# A nanobody against a BolA/IbaG family protein

The target is a BolA/IbaG family iron-sulfur metabolism protein, and the binder is a nanobody (VHH). All structures and binding effects here are computed estimates that await experimental confirmation.

Target sequence: MNQEELQAFLSEKLPDCSIRVSSPDGYHFEAEVVGERFEGMNRVKRQQTVYAVVSHLLADNTVHALSLKVRTPGEL

Starting design: QVQLVESGGGSVQAGGSLRLSCAASGRTVSDYLMAWFRQAPGKERENVAVIMWGGDETYYAESVKGRFTISRDNAKNTVYLQMNSLKPEDTAVYYCAAQEFGDTLSFEPSAMDYWGQGTQVTVSS

The two are predicted to dock like this:
């Protein structure tokens, strides 16, 4: 999996969010997820929400590591 | 800090079953991603099973799917690995590990923050 494929996947699963994915090595990915849906959520809940849609990709080694930054539009 | 102690390892004939336990102290297991790893002689340590924060989602290495089950008992602060239909290839030291909630999710050994000392499982033909 490359960064464009992961970005498309996350966008499909989180359609209300702006998503940007980068991966210079194709194994470790960074994702910035911005969405109004995260308003009022703490960091733990935000990251759990995103991890819930991708954990199976880590389990099958499609993705080796995923780092998240999860924000609302007002936090930008 | 959490401390992890594995138990339940031993020797068993191929086709047999074992149940490994990972008792935790210091912190509640439900606050962590909990995982089982194994390392056979001369091989790299590999992830076998994962149970996610909150206790609902589980994931398995392809080589053990349908045979192994990870579970958590929050009342006993313990994680289990039920191993059925064991094969000689399952012979290894099995490790319990915990990953703190954080910015990065990974099932690789380097992502685990706490480790048990390991328990030997030997499966004979």
């Amino acid at each position: 999996m490359n960064q464009e494929e992961l970005q498309a996947f996350l966008s499909e699963k989180l359609p209300d969010c702006s998503i940007r994915v980068s991966s210079p090595d194709g194994y470790h990915f960074e994702a910035e997820v911005v969405g109004e849906r995260f308003e009022g959520m703490n960091r733990v809940k935000r990251q759990q929400t995103v991890y819930a849609v991708v954990s199976h990709l880590l389990a099958d080694n499609t993705v080796h590591a995923l780092s998240l930054k999860v924000r609302t539009p007002g936090e930008l | 800090q959490v401390q992890l102690v594995e138990s339940g390892g031993g020797s068993v004939q191929a086709g047999g079953s074992l149940r490994l336990s990972c008792a935790a102290s210091g912190r509640t297991v439900s606050d962590y991603l909990m995982a089982w790893f194994r390392q056979a002689p001369g091989k790299e340590r590999e992830n076998v099973a994962v149970i996610m924060w909150g206790g609902d989602e589980t994931y398995y290495a392809e080589s053990v799917k349908g045979r192994f089950t990870i579970s958590r008992d929050n009342a006993k602060n313990t994680v289990y690995l039920q191993m059925n239909s064991l094969k000689p290839e399952d012979t290894a030291v099995y490790y319990c590990a915990a990953q703190e909630f954080g910015d990065t999710l990974s099932f690789e050994p380097s992502a685990m923050d706490y480790w048990g000392q390991g328990t030997q499982v030997t499966v004979s033909s």

Numbering runs sequentially along each chain and follows no antibody scheme.

The starting design lays its CDR3 loop along a target strand, where binder Asp103 and Leu105 form backbone hydrogen bonds with target Leu68 and Leu66. Asp103 also makes a salt bridge to target Arg43. Binder Phe101, Leu105 and Phe107 rest against helical parts of the target, as do Trp53 and Tyr59 from CDR2. Each candidate is compared with the reference, the best design so far.

## Phe101 to Gln and Phe107 to Trp

Weaker binding is computed for this pair of CDR3 edits. In the reference, Phe101 covers target Arg43, Val44 and Gln47, while Phe107 lies on target Leu58 and Ala59. Glutamine offers less nonpolar surface and tryptophan needs more room, but the candidate cannot be placed reliably, so either explanation is tentative. Neither edit is kept.

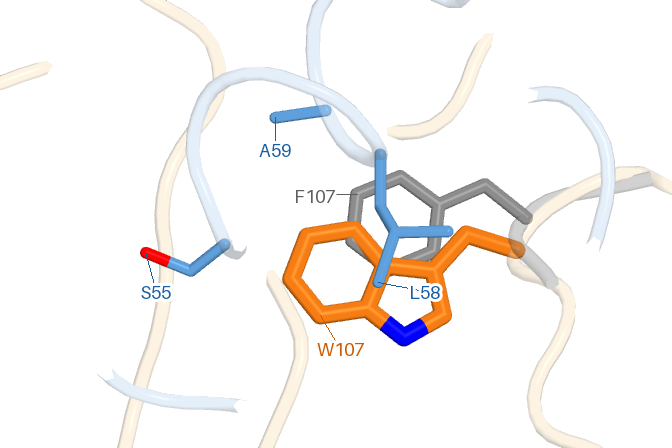
Binder Phe107 to Trp beside target Ser55, Leu58 and Ala59, with the old side chain gray, the new one orange and target residues blue. The close-ups each come from a single predicted structure, whose polar contacts are dashed; the text counts only contacts that most of the models share.

## Thr104 to Ile and Leu105 to Ser

As modeled, these edits appear to impair binding severely. Thr104 normally hydrogen bonds to target Ser67, and Leu105 nestles against target Tyr51 and Leu58. No dependable pose emerges, but the pair plausibly sacrifices both a polar match and a hydrophobic anchor. The reference stands.

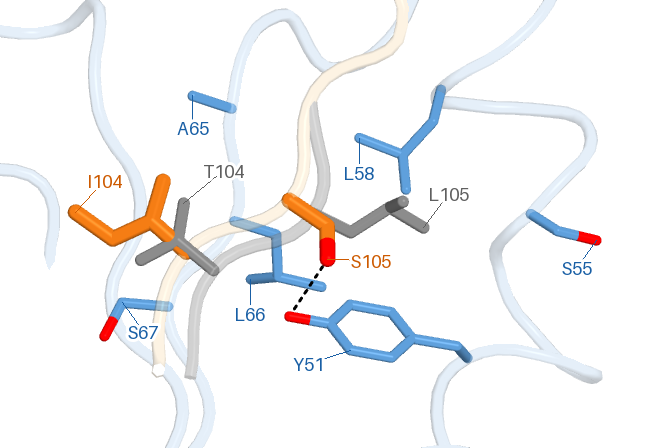
Binder Leu105 to Ser and Thr104 to Ile, with target residues including Tyr51, Leu58 and Ser67.

## Met52 to Leu and Leu105 to Phe

Predicted affinity falls with these edits. Met52 in CDR2 only grazes target Ser55, so suspicion rests more on position 105, where a rigid ring may fit poorly against target Tyr51 and Leu58. The candidate's placement is uncertain, and both edits are dropped.

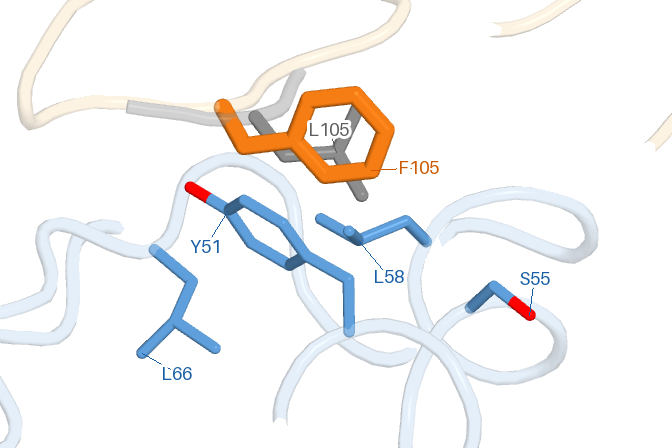
Binder Leu105 to Phe near target Tyr51, Ser55, Leu58 and Leu66.

## Glu57 to Leu and Glu108 to Gly

Computed binding is essentially unaltered for this candidate. In CDR2, Leu57 settles on target Ala52, which the glutamate only brushes. In CDR3, Gly108 gives up a hydrogen bond and packing with target His64. Gain and loss may cancel, or both may be small. The reference is retained.

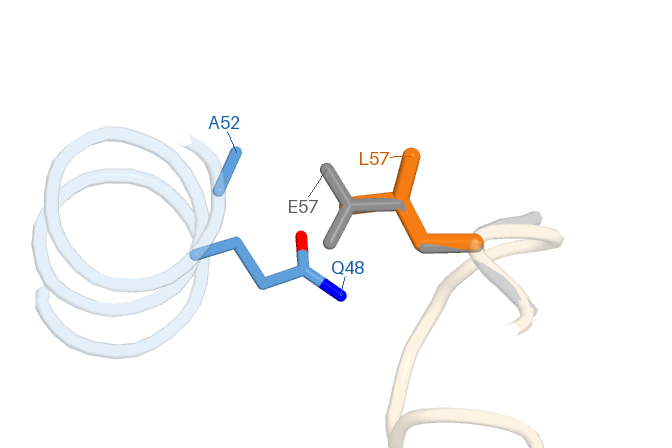
Binder Glu57 to Leu near target Gln48 and Ala52, with the old binder superimposed on the new pose.

## Phe101 to Ala and Leu105 to Pro

The modeled effect of this pair is a large loss of binding. Alanine removes the ring that covers target Arg43, Val44 and Gln47. Proline lacks an amide hydrogen and restricts the backbone, which could disrupt pairing with target Leu66. No trustworthy structure is available to check these inferences, and the candidate is set aside.

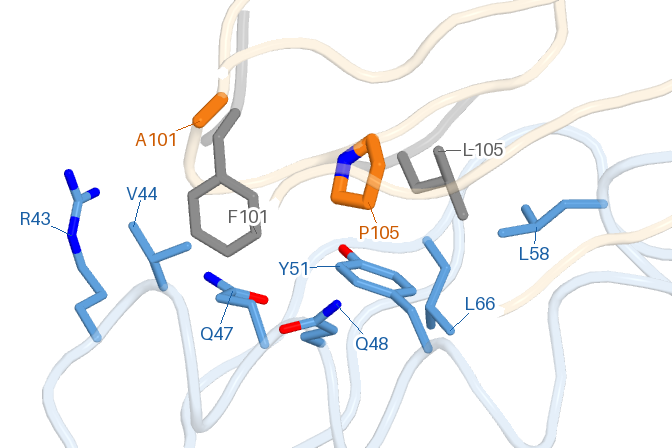
Binder Leu105 to Pro and Phe101 to Ala, with target residues including Arg43, Val44, Tyr51 and Leu66.

## Gly102 to Ile and Leu105 to Tyr

Predicted affinity drops sharply here. The backbone of Gly102 hydrogen bonds to target Gln47, an approach that a branched side chain might obstruct. Tyrosine brings bulk and a hydroxyl to the leucine's site on target Tyr51 and Leu58. The binding geometry is unresolved, and neither edit advances.

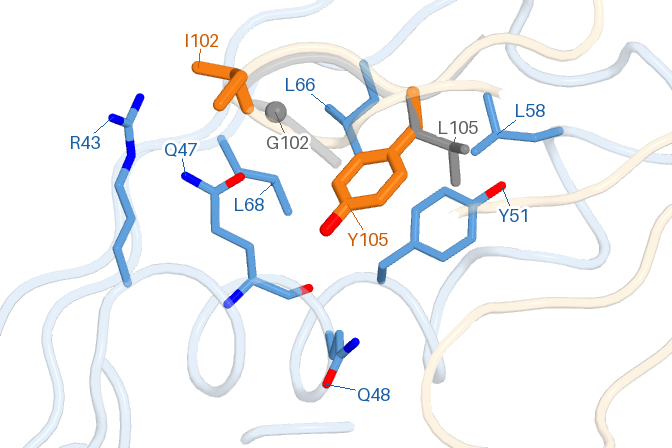
Binder Leu105 to Tyr and Gly102 to Ile, with target residues including Gln47, Tyr51 and Leu58.

## Tyr59 to Leu and Phe101 to Leu

About the same binding is computed for the two leucines. Leu59 keeps target Ser55 and Ala59 but loses His56, while Leu101 keeps target Val44 and Gln47 but loses Arg43. Binder Glu57 gains a hydrogen bond to target Ser55. Aliphatic packing seems an adequate substitute for these rings, though the reference stays.

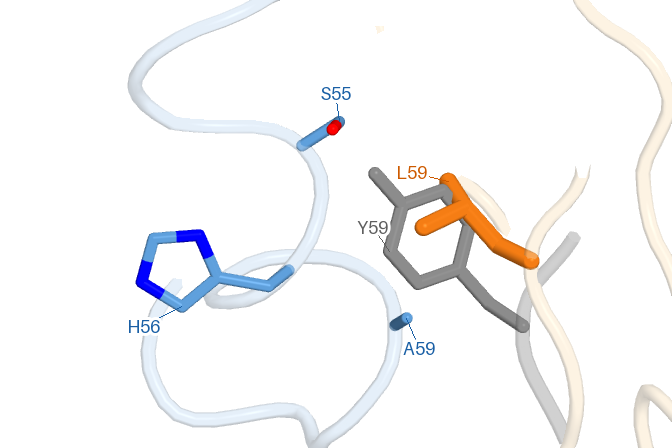
Binder Tyr59 to Leu beside target Ser55, His56 and Ala59.

## Met52 to Gln and Ser106 to Leu

In the model, these edits greatly impair binding. Met52 has little contact to lose, whereas Ser106 sits on target Ala65 and hydrogen bonds to the backbone of target His64. Leucine cannot supply that hydroxyl and may crowd the site, although the candidate yields no reliable pose. Both edits are discarded.

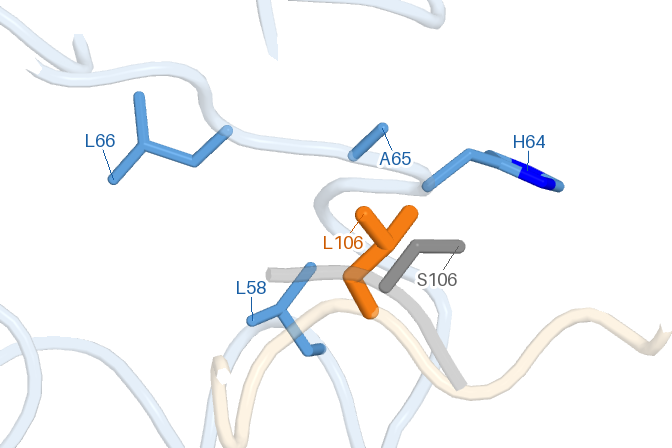
Binder Ser106 to Leu near target Leu58, His64, Ala65 and Leu66, with the candidate superimposed on the earlier pose.

## Gly54 to Tyr and Ser110 to Asp

Predicted affinity rises with this pair. Tyr54 reaches from CDR2 to target Val44, where glycine makes no lasting contact. Position 110 has no steady target partner before or after. Elsewhere, binder Asp103 gains a hydrogen bond to target Gln47, and binder Glu108 loses its packing against target His64. Covering the nonpolar valine may help, but the edits are not tested separately. Both enter the new reference.

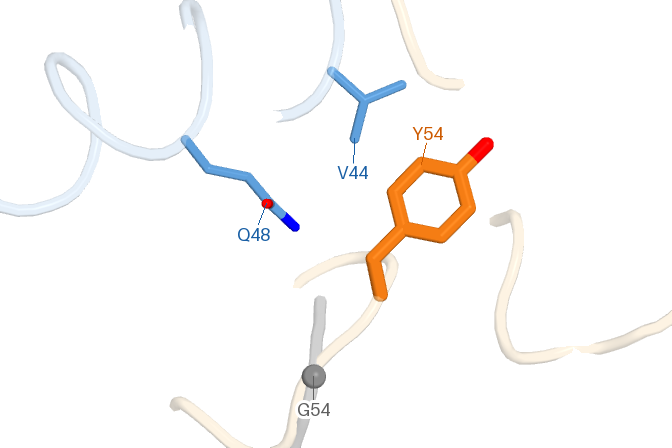
Binder Gly54 to Tyr beside target Val44 and Gln48.

## Gly102 to Leu and Ser106 to Phe

Much weaker binding is computed for these edits. Both enlarge small residues that hydrogen bond to the target, at Gln47 and the His64 backbone respectively. Crowding is a reasonable inference, though the complex cannot be modeled with confidence. The reference is unchanged.

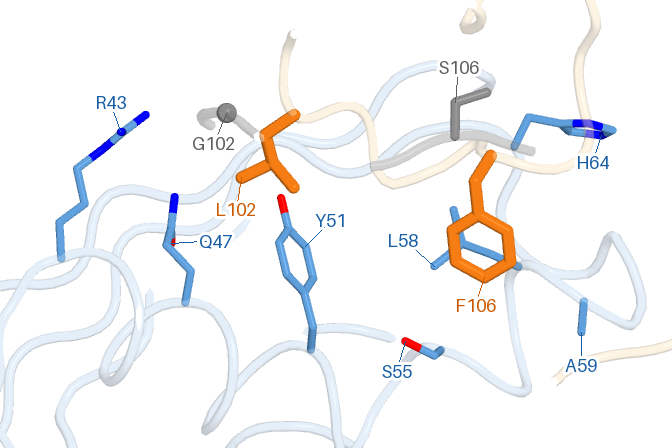
Binder Gly102 to Leu and Ser106 to Phe, overlaid on the earlier pose, with target residues including Arg43, Gln47 and His64.

## Tyr54 to His and Tyr59 to Asn

Modeled together, these CDR2 edits appear to leave binding unaffected. His54 still rests on target Val44. Asn59 stays against target Ser55 and Ala59, exchanging packing on target His56 for hydrogen bonds to its backbone and to Ser55. Binder Glu57 also engages target Ala52 and Ser55. The new hydrogen bonds may only repay the cost of displacing water. Neither edit is adopted.

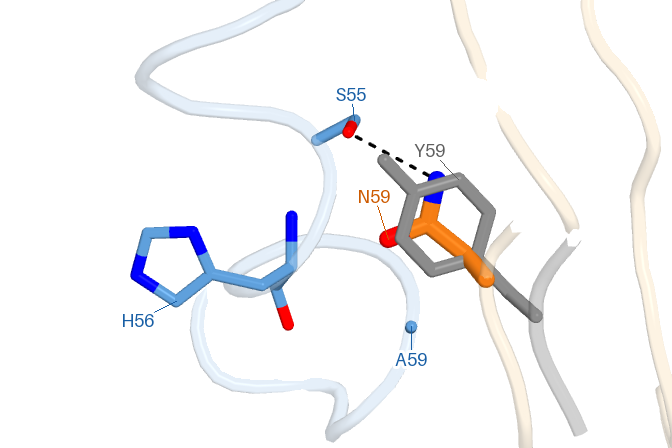
Binder Tyr59 to Asn beside target Ser55, His56 and Ala59.

## Met52 to Leu and Gly102 to Ser

Predicted affinity declines for this candidate. Leu52 loses the faint contact with target Ser55. Ser102 only skims target Arg43 and Gln47, and the backbone hydrogen bond to Gln47 disappears, although binder Tyr59 gains a hydrogen bond to target Ser55. Even a small side chain at 102 may disturb the loop. The reference holds.

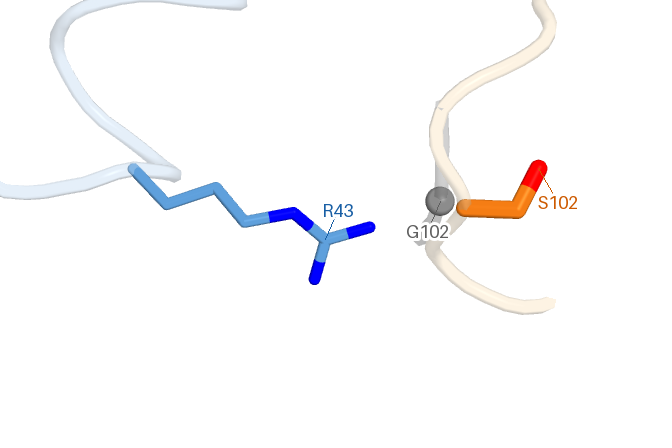
Binder Gly102 to Ser beside target Arg43.

## Glu108 to Gln and Ala111 to Gly

Tighter binding is computed for these CDR3 edits. Gln108 lies against target Asn61 and His64, replacing the glutamate's hydrogen bond to His64. Binder Asp110 now hydrogen bonds to that histidine, while binder Asp103 loses its bond to target Gln47. Position 111 makes no steady contact in either form, but glycine may let the loop readjust. Both edits are carried into the new reference.

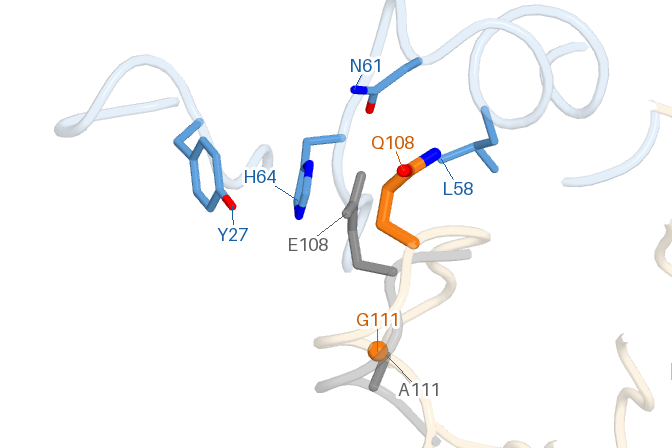
Binder Glu108 to Gln and Ala111 to Gly, with target Tyr27, Leu58, Asn61 and His64.

## Phe101 to Tyr and Leu105 to Ile

Modeled binding is little affected by this pair. Tyr101 preserves the ring's packing and adds hydrogen bonds to target Arg43 and Gln47. Ile105 still meets target Tyr51 and Leu58 and pairs with target Leu66, but loses the backbone hydrogen bond to Tyr51. An aliphatic residue of leucine's size therefore seems acceptable. The candidate does not replace the reference.

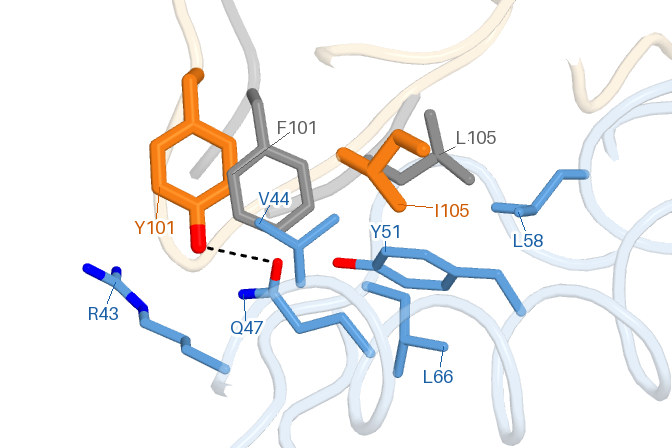
Binder Leu105 to Ile and Phe101 to Tyr, with target residues including Arg43, Gln47, Tyr51 and Leu58.

## Asp103 to Glu and Thr104 to Val

Predicted affinity falls steeply with these edits. Glu103 retains the backbone hydrogen bonds to target Tyr51 and Leu68 but, despite its charge, loses the salt bridge to target Arg43. Val104 still touches target Ser67 but has no hydroxyl to bond with it. Precise polar geometry probably matters at one or both positions. Neither edit is kept.

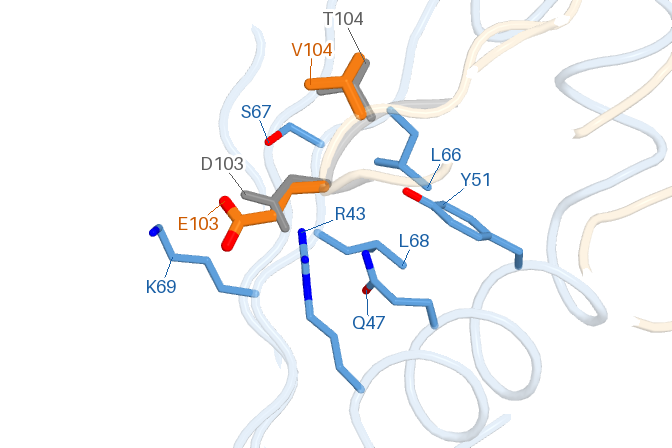
Binder Asp103 to Glu and Thr104 to Val, with target residues including Arg43, Tyr51, Ser67 and Leu68.

## Tyr54 to Gly and Asp110 to Ser

Roughly unaltered binding is computed for this return to two starting residues. Contacts from these positions to target Val44 and His64 vanish, and binder Gln108 switches from packing against target Asn61 to hydrogen bonding with it. The earlier benefit of Tyr54 and Asp110 may depend on the surrounding loop, but the contacts do not fully explain the result. The reference keeps both.

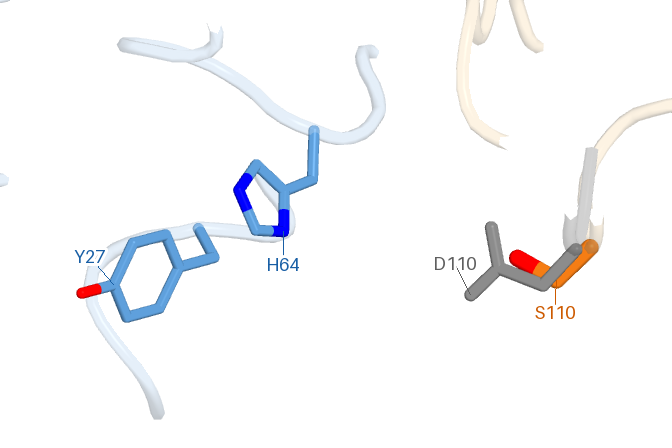
Binder Asp110 to Ser near target Tyr27 and His64.

## The resulting design

The best design combines Gly54 to Tyr, Glu108 to Gln, Ser110 to Asp and Ala111 to Gly. It is predicted to bind far better than the start, with moderate confidence in the modeled interface.

Final sequence: QVQLVESGGGSVQAGGSLRLSCAASGRTVSDYLMAWFRQAPGKERENVAVIMWYGDETYYAESVKGRFTISRDNAKNTVYLQMNSLKPEDTAVYYCAAQEFGDTLSFQPDGMDYWGQGTQVTVSS

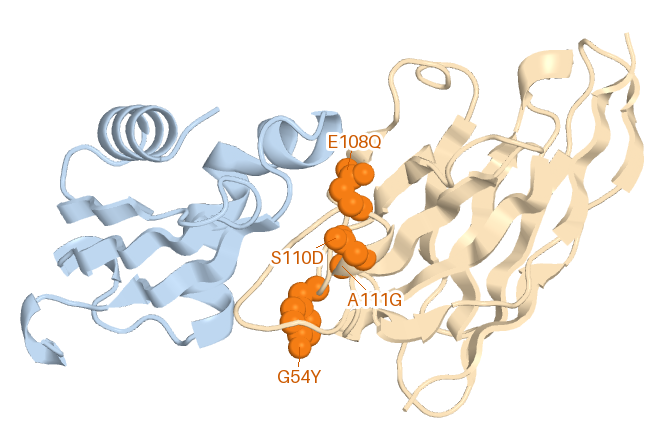
The whole final complex, with the target pale blue, the binder pale orange and side chains that differ from the start as orange spheres.

## What this target wants from a binder

The predictions favor a CDR3 that pairs with the target backbone at Leu66 and Leu68. On the binder, that means glycine at 102, aspartate at 103 for target Arg43, threonine at 104 for target Ser67, leucine or isoleucine at 105 for target Tyr51 and Leu58, and serine at 106 for the target His64 backbone. Substantial hydrophobic side chains flank this core: Phe, Tyr or Leu at 101, and Phe at 107. Because the edits come in pairs, each single-position preference is an inference.

The predicted gains arise at the rim, with binder Tyr54 on target Val44 and binder Gln108 and Asp110 around target His64, although Tyr54 and Asp110 appear dispensable once Gln108 and Gly111 are present. Binder position 59 tolerates both polar and nonpolar replacements. The predictions disfavor adding a side chain at 102, adding bulk at 106, altering the polar pair at 103 and 104, or placing serine, proline or an aromatic ring at 105.